The target is a DUF3168 domain-containing protein from Bifidobacterium, and the sequence used here may be just one domain of it.

Target sequence: MGQLITSPDVCERLRLDLLGSARLMGVQLDAACTPLPQDMPTRLPFAWIRALGGTRRDLVIDETMITVGVYAATWATALDAARVAHAILLRLPYEHDALTSWKRIDALNLPYEDPDPDRPDLARISFTLTVTCKATVSSIPDTTSND

The site has two parts: a helical stretch bearing R15, L16, D17, L19, G20, S21, R23 and L24, and a loop region bearing E95, H96, D97, A98, L99 and S101. Together they present charged groups alongside exposed leucines.

The starting design is a 94-residue minibinder: DEELEELKEKVKEVVKAANERLKKLNLKKFNIEFLDLKQDGDTLYFTFKINDVIVIITYEDDEFEYELELEAEEEIYAAIRILFRELRKVLKGR

In silico complex, binder last:
């Protein structure tokens, strides 16, 4: 019997917990992983979550570098939303009700101005994190010889 | 057994508290029902129904996992987090 140890979809797991916390707090915030939705400008403030790669440690622990870009109509709104999103994500390892068991989330770049040249009408504030979580372990099926 | 039946009664109170919290968050279109609780060794398996979606919540070693049988509306994940929080209150020390 073999085991597969696969990287979790960290961006999607972060998205679900970010949105979950926003809903529990009554915060207006939407989010997606790559690709950025075409209708994003109608869904502001909007967090775009992207993985920049990472490493696997101890066979079952993934460390992933994540960037989050928060779009809004104004710089003040983008900064406020980014500060809230940043705080939410940093708290996840201490949230006993998080959907994912986050081992550690560390801040790298604090929220900073990051204009999107393809969207000059919008403000974007970005930040980066290092995210540590448990990899997925599953069993490899033996065979499906009668297909 | 008697300990598992006592836990089932506590889960009914968990569901009541969770449904009340959903109403406060203006998520009142979601309703949680408790369906079943099973134990296999040190692992507990809770089965809930949130509207039309069956959710299985697994508890082992002070950690929760969840599994959805069908793709669901995004708001259902907030309901699952509420369930995790309320369940943890009755699972303390277990």
């Amino acid at each position: 019997m073999g085991q597969l140890i696969t990287s979790p979809d960290v961006c999607e797991r972060l998205r679900l917990d970010l949105l979950g916390s926003a809903r529990l707090m009554g915060v207006q915030l939407d989010a997606a992983c790559t690709p950025l939705p075409q209708d994003m400008p109608t869904r502001l403030p909007f967090a775009w979550i992207r993985a920049l790669g990472g490493t696997r440690r101890d066979l079952v622990i993934d460390e992933t570098m994540i960037t989050v870009g928060v779009y809004a109509a104004t710089w003040a709104t983008a900064l406020d939303a980014a500060r809230v999103a940043h705080a939410i994500l940093l708290r996840l390892p201490y949230e006993h009700d998080a959907l994912t068991s986050w081992k550690r989330i560390d801040a790298l770049n604090l929220p900073y101005e990051d204009p999107d040249p393809d969207r000059p009408d919008l403000a974007r504030i970005s930040f980066t994190l290092t995210v540590t979580c448990k990899a997925t372990v599953s069993s490899i099926p033996d065979t499906t010889s009668n297909d | 057994d008697e300990e598992l039946e006592e836990l089932k009664e506590k889960v009914k109170e968990v569901v009541k508290a969770a449904n009340e919290r959903l109403k406060k968050l203006n998520l009142k279109k979601f309703n949680i029902e408790f369906l079943d609780l099973k134990q296999d060794g040190d692992t507990l398996y809770f089965t809930f129904k949130i509207n039309d979606v069956i959710v299985i919540i697994t508890y082992e070693d002070d950690e929760f996992e969840y599994e959805l049988e069908l793709e669901a509306e995004e708001e259902i994940y907030a309901a699952i987090r509420i369930l995790f929080r309320e369940l943890r209150k009755v699972l303390k020390g277990r």

It meets the site mainly through its second helix, from E74 to R88, with additional contacts from L25 in the first helix and Y66 in the fourth strand. All structures here are computed, so every effect on binding is a prediction rather than a measurement.

## Candidate 1: position 47

The replacement is T to I at position 47 of the binder, and computed binding goes down. This position lies in the second strand, and neither side chain keeps up a contact with the target. Elsewhere, binder E74 loses touch with target L19. Any effect is probably indirect, and the contacts do not reveal its cause.

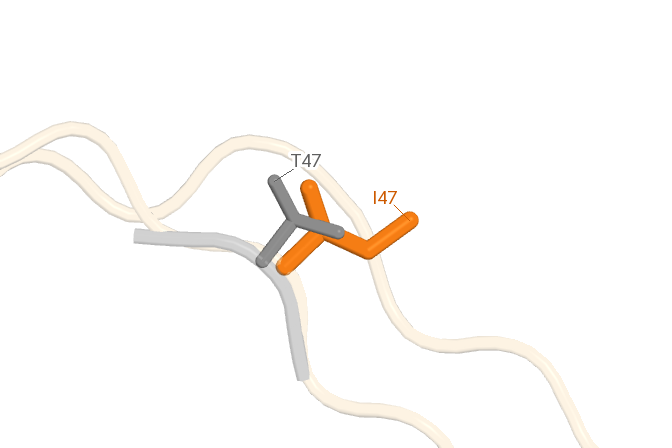
T to I at position 47, with no target residue near enough to draw; in close-ups the old side chain is gray, the new one orange and target residues blue. In every panel, a dashed line is a polar contact in that particular model; a bond that most other predictions lack is treated as absent in the text.

## Candidate 2: positions 74 and 84

With E to W at position 74 and F to H at position 84, computed binding goes down. Binder E74 forms a salt bridge with target R15, whereas the uncharged tryptophan only rests against L19 and R23. Binder H84 adds hydrogen bonds to the backbone of target D97 and A98, while binder E75 loses its salt bridge to R23. The lost charge pairs may outweigh the new bonds, but the two replacements cannot be judged separately.

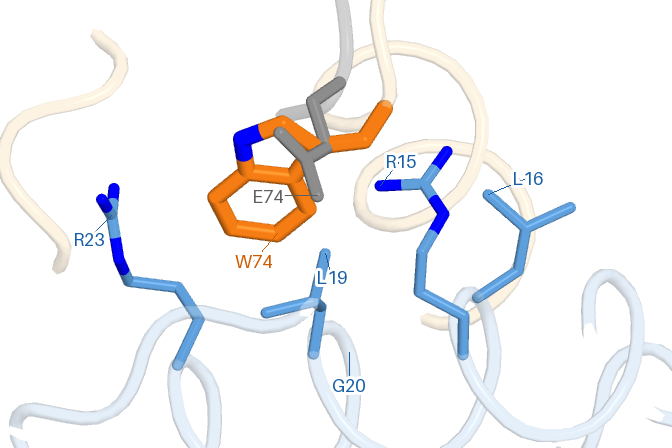
E to W at position 74, with target R15, L16, L19, G20 and R23.

## Candidate 3: positions 27 and 88

Computed binding goes down when L to V at position 27 is combined with R to D at position 88. In a binder loop, L27 grazes target R23, and the smaller valine loses that contact. Binder R88 hydrogen-bonds to the backbone of target H96, which the short aspartate only brushes. Either loss could matter, and a new salt bridge from binder E74 to R23 apparently does not compensate.

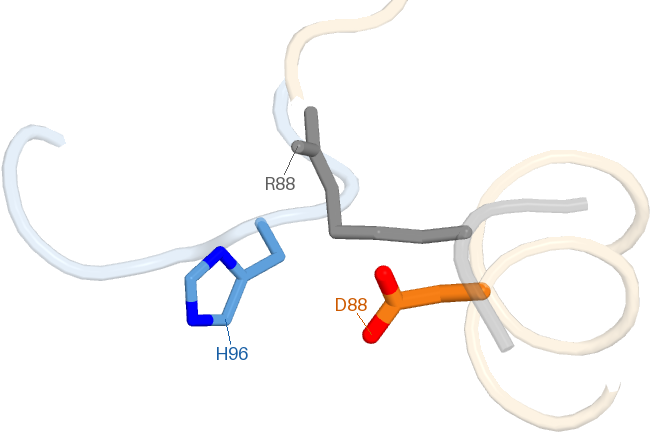
R to D at position 88, with target H96.

## Candidate 4: positions 66 and 85

Here the replacements are Y to M at position 66 and R to H at position 85, and computed binding stays about level. Methionine takes over the tyrosine's nonpolar contact with target L99. Histidine gives up the arginine's salt bridge to target D97, while binder N26 and L27 pick up contacts with R23. Gains and losses may cancel, or each may be small. Neither replacement is kept.

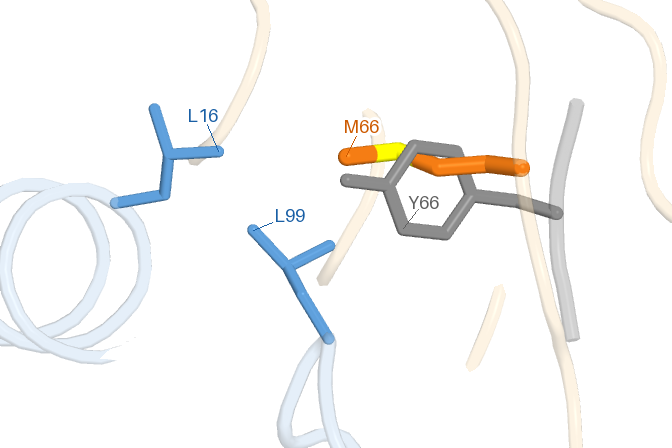
Y to M at position 66, with target L16 and L99.

## Candidate 5: position 74

For E to D at position 74, computed binding goes up, and this becomes the best design so far. The contacts alone do not explain why: both acids form a salt bridge with target R15, touch L19 and sit near the negatively charged D30. Aspartate is shorter by a methylene group, so it may hold its charge in a better position or lose less freedom on pairing.

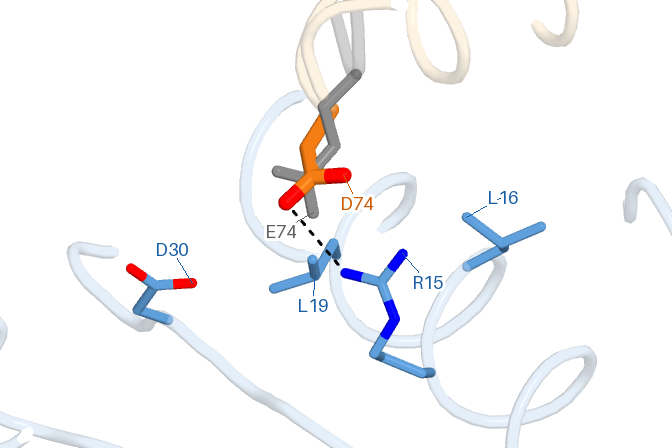
E to D at position 74, with target R15, L16, L19 and D30.

## Candidate 6: position 81

Changing R to M at position 81 makes computed binding go down. Binder R81 reaches both parts of the site, forming salt bridges with target D17 and D97 and hydrogen bonds with their backbones and with S21. Methionine still lies against G20, S21, L24 and L99, but makes none of these polar links. Filling the space, it seems, is only part of the arginine's job.

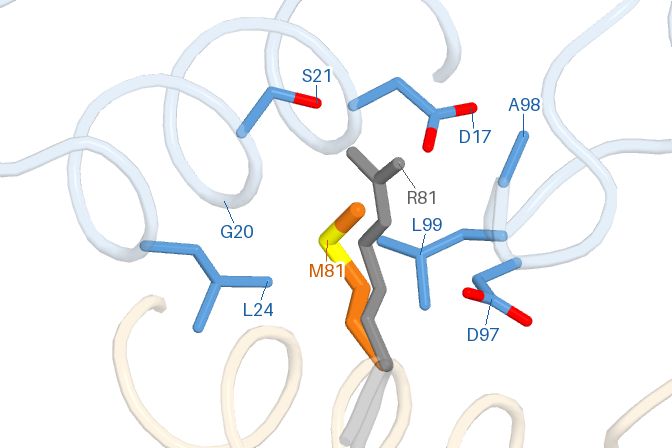
R to M at position 81, with target D17, G20, S21, L24, D97, A98 and L99.

## Candidate 7: position 49

The replacement K to R at position 49 leaves computed binding essentially unchanged. Both residues are positive, and neither engages the target from this spot on the binder's second strand, so the interface has little reason to respond. The lysine stays.

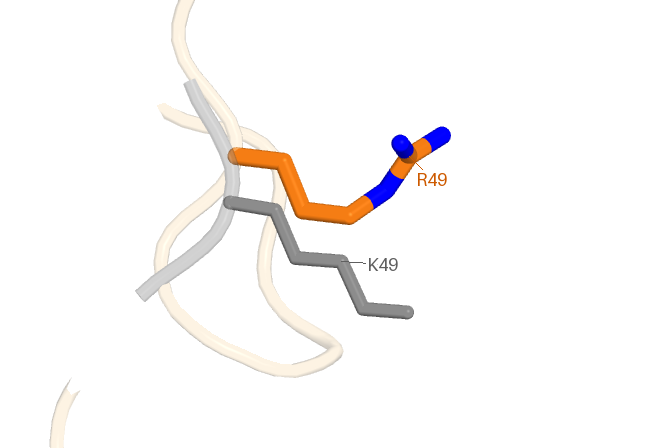
K to R at position 49, with no target residue near enough to draw.

## Candidate 8: position 81

With R to Q at position 81, computed binding goes down sharply. Glutamine hydrogen-bonds to target D17 and S21 and still touches G20, L24 and L99. However, it is shorter than arginine and neutral, so the salt bridges disappear along with all contact to D97. Hydrogen bonding alone appears to be a poor substitute for a positive charge between the target's aspartates.

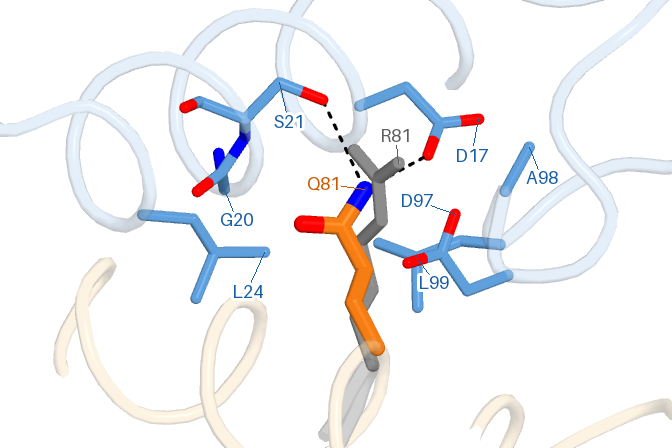
R to Q at position 81, with target D17, G20, S21, L24, D97, A98 and L99.

## Candidate 9: position 78

Computed binding goes down steeply for A to E at position 78, in the binder's second helix. Like alanine, glutamate lies against target R23, but it forms no salt bridge there. Binder R81 also loses its hydrogen bond to the backbone of D17, and D74 moves off L19. Plausibly the interface crowds a charge without pairing it, a cost that a new salt bridge from binder E63 to target K103 does not repay.

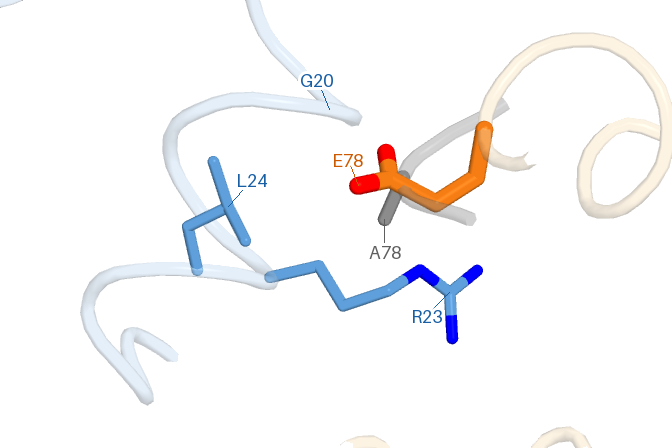
A to E at position 78, with target G20, R23 and L24.

## Candidate 10: position 74

When the replacement is D to H at position 74, computed binding goes down. Histidine touches target L19 and R23 and removes the negative charge near D30, but it also loses the salt bridge to R15. Tryptophan gives the same pattern of contacts here, which suggests that pairing with R15 is worth more than the surface a ring can cover.

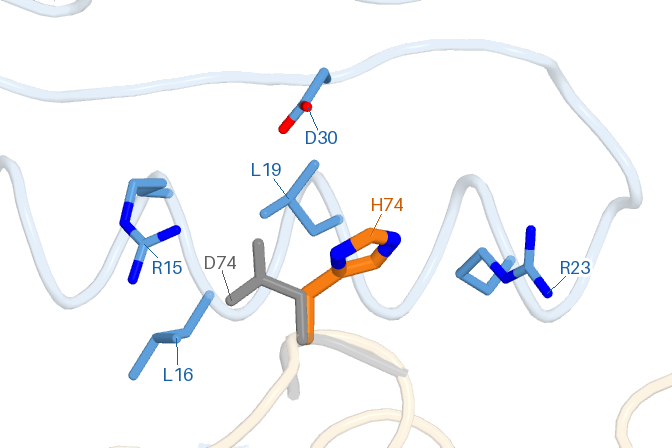
D to H at position 74, with target R15, L16, L19, R23 and D30.

## Candidate 11: position 85

After R to L at position 85, computed binding holds roughly steady. Leucine remains against target D97 but cannot form the arginine's salt bridge. Compare binder R81, which pairs with the same aspartate: salt bridges evidently differ in value, and the one from position 85 looks dispensable. The best design so far keeps R85.

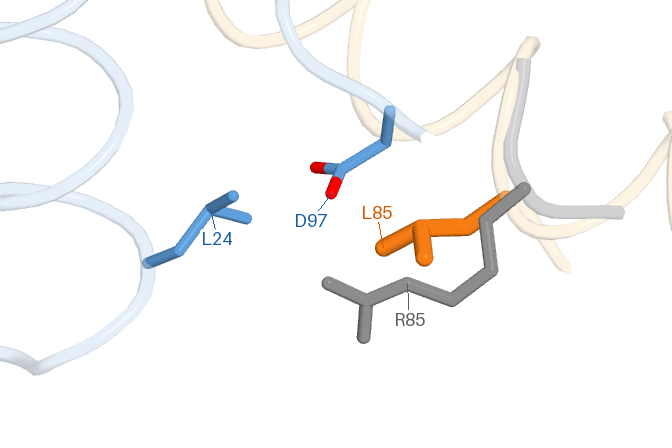
R to L at position 85, with target L24 and D97.

## Candidate 12: positions 26 and 84

This candidate combines N to G at position 26 with F to Y at position 84, and computed binding goes up. Both are carried forward. Tyrosine retains the phenylalanine's contacts with target D97 and L99 and also touches A98. Neither residue at position 26 holds on to the target, though glycine may let this binder loop bend more easily. The gain could come from either replacement or both.

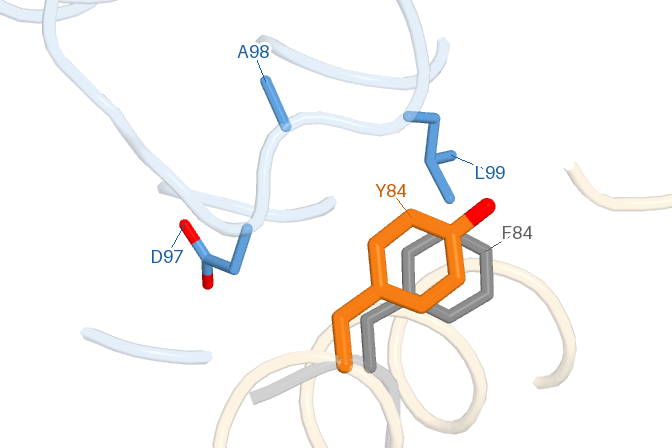
F to Y at position 84, with target D97, A98 and L99.

## Candidate 13: position 81

Now R to M at position 81 is made in the design carrying G26 and Y84, and computed binding goes down by a large margin. Methionine again keeps the contacts with target G20, S21, L24 and L99 while losing the bonds to D17 and D97. Binder E75 comes to touch R23, to little apparent benefit. The dependence on arginine seems to persist in this background.

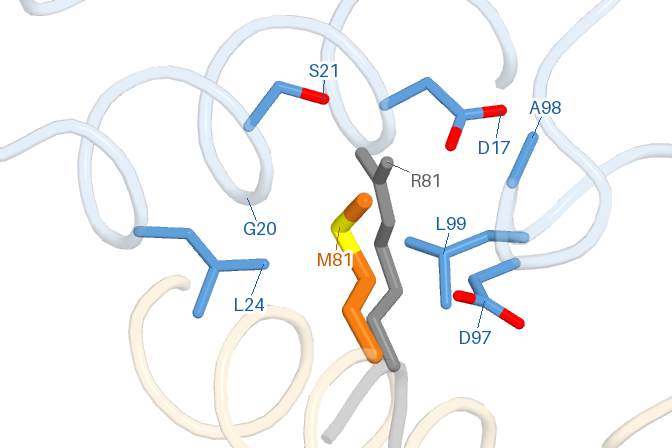
R to M at position 81, with target D17, G20, S21, L24, D97, A98 and L99.

## Candidate 14: position 78

With A to I at position 78, computed binding goes up, giving a new best design so far. Isoleucine, like alanine, rests against target R23, but offers more nonpolar surface to the arginine's hydrocarbon stem. Binder L25 gains a backbone hydrogen bond with R23, L27 settles against it, and R85 reaches L24. Meanwhile, E75 loses its salt bridge to R23, and D74 draws away from L19 and D30. Set beside glutamate, this suggests that added bulk helps here when it is nonpolar.

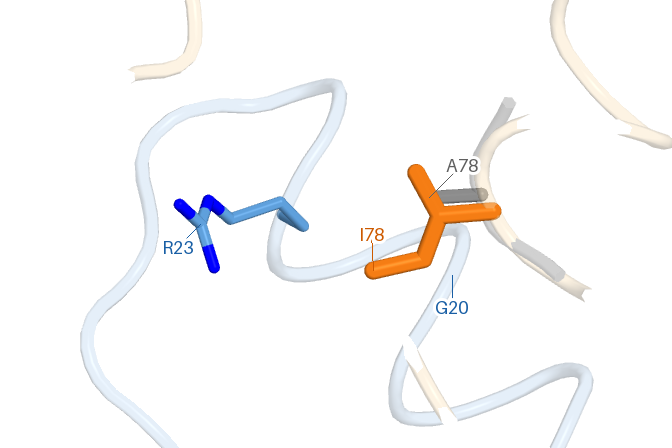
A to I at position 78, with target G20 and R23.

## Candidate 15: positions 81 and 84

Pairing R to F at position 81 with Y to F at position 84 makes computed binding go down. Binder F81 covers target G20, S21, L24 and L99 but cannot pair with D17 or D97. F84 adds contact with L99, while binder Y77 loses it, and R85 and R88 lose their polar links to the target loop. Given the earlier single replacements, the missing R81 is the likelier cause, although this candidate does not isolate it.

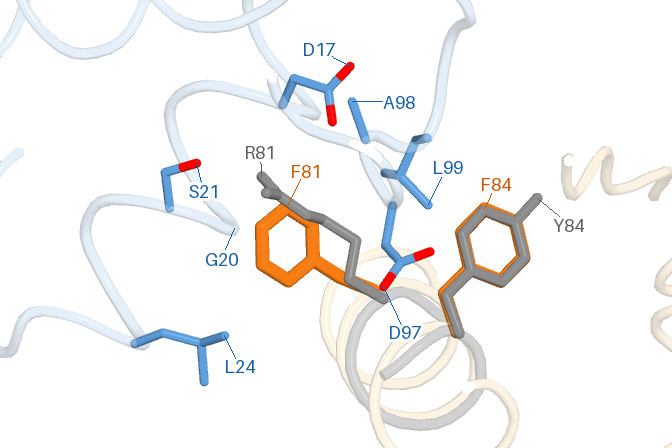
R to F at position 81 and Y to F at position 84, with target D17, G20, S21, L24, D97, A98 and L99.

## Candidate 16: positions 21 and 63

Computed binding hardly moves with R to V at position 21 and E to I at position 63. Binder R21, in the first helix, only skims target L24, and binder E63, in the fourth strand, only skims S101. The new side chains lose these marginal contacts, which probably contribute little. Neither replacement is adopted.

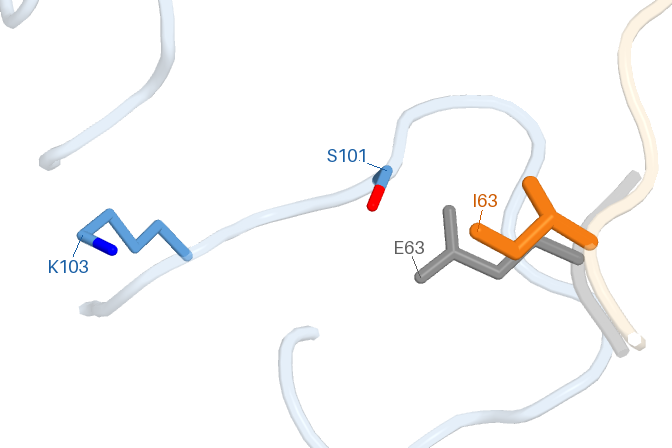
E to I at position 63, with target S101 and K103.

## Candidate 17: position 74

The replacement D to E at position 74 restores the starting residue, and computed binding goes down. Both acids pair with target R15, but in this background only the longer glutamate touches L19 and approaches D30, which may repel it. Binder R81 also loses close contact with S21 and L24, as does R85 with L24. Aspartate is thus favored in both backgrounds, perhaps because its length suits the gap.

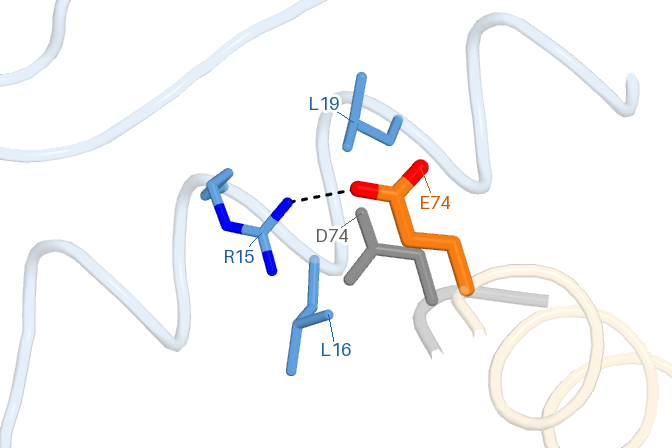
D to E at position 74, with target R15, L16 and L19.

## What the predictions favor

The best design overall is candidate 14. It carries N to G at position 26, E to D at position 74, A to I at position 78 and F to Y at position 84. Its computed binding is far above that of the starting design, and its interface is predicted with confidence.

Final sequence: DEELEELKEKVKEVVKAANERLKKLGLKKFNIEFLDLKQDGDTLYFTFKINDVIVIITYEDDEFEYELELEAEDEIYIAIRILYRELRKVLKGR

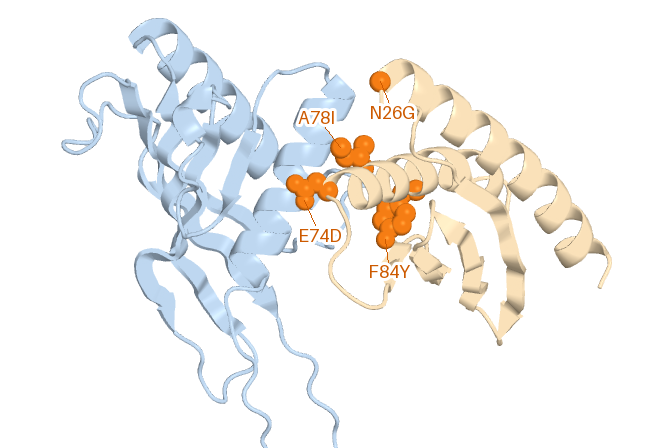
The whole final complex, with the target pale blue, the binder pale orange and side chains that differ from the start as orange spheres.

The predictions favor a binder helix that spans both parts of the site, with arginine at position 81 linking target D17, S21 and D97. Position 74 does best with a short acid facing R15, and position 78 with a nonpolar side chain such as isoleucine against R23.

Around these, binder Y66, Y77 and I80 cover target L99, and I82 meets L24, although only position 66 is varied among them. Tyrosine at position 84, glycine at 26, leucine at 27 and arginine at 88 are worth retaining, but the evidence for each comes from paired replacements. Positions 21, 49, 63 and 85 appear more forgiving.

The predictions argue against an uncharged residue at position 81, glutamate at 78, a ring or the longer acid at 74, and isoleucine at 47.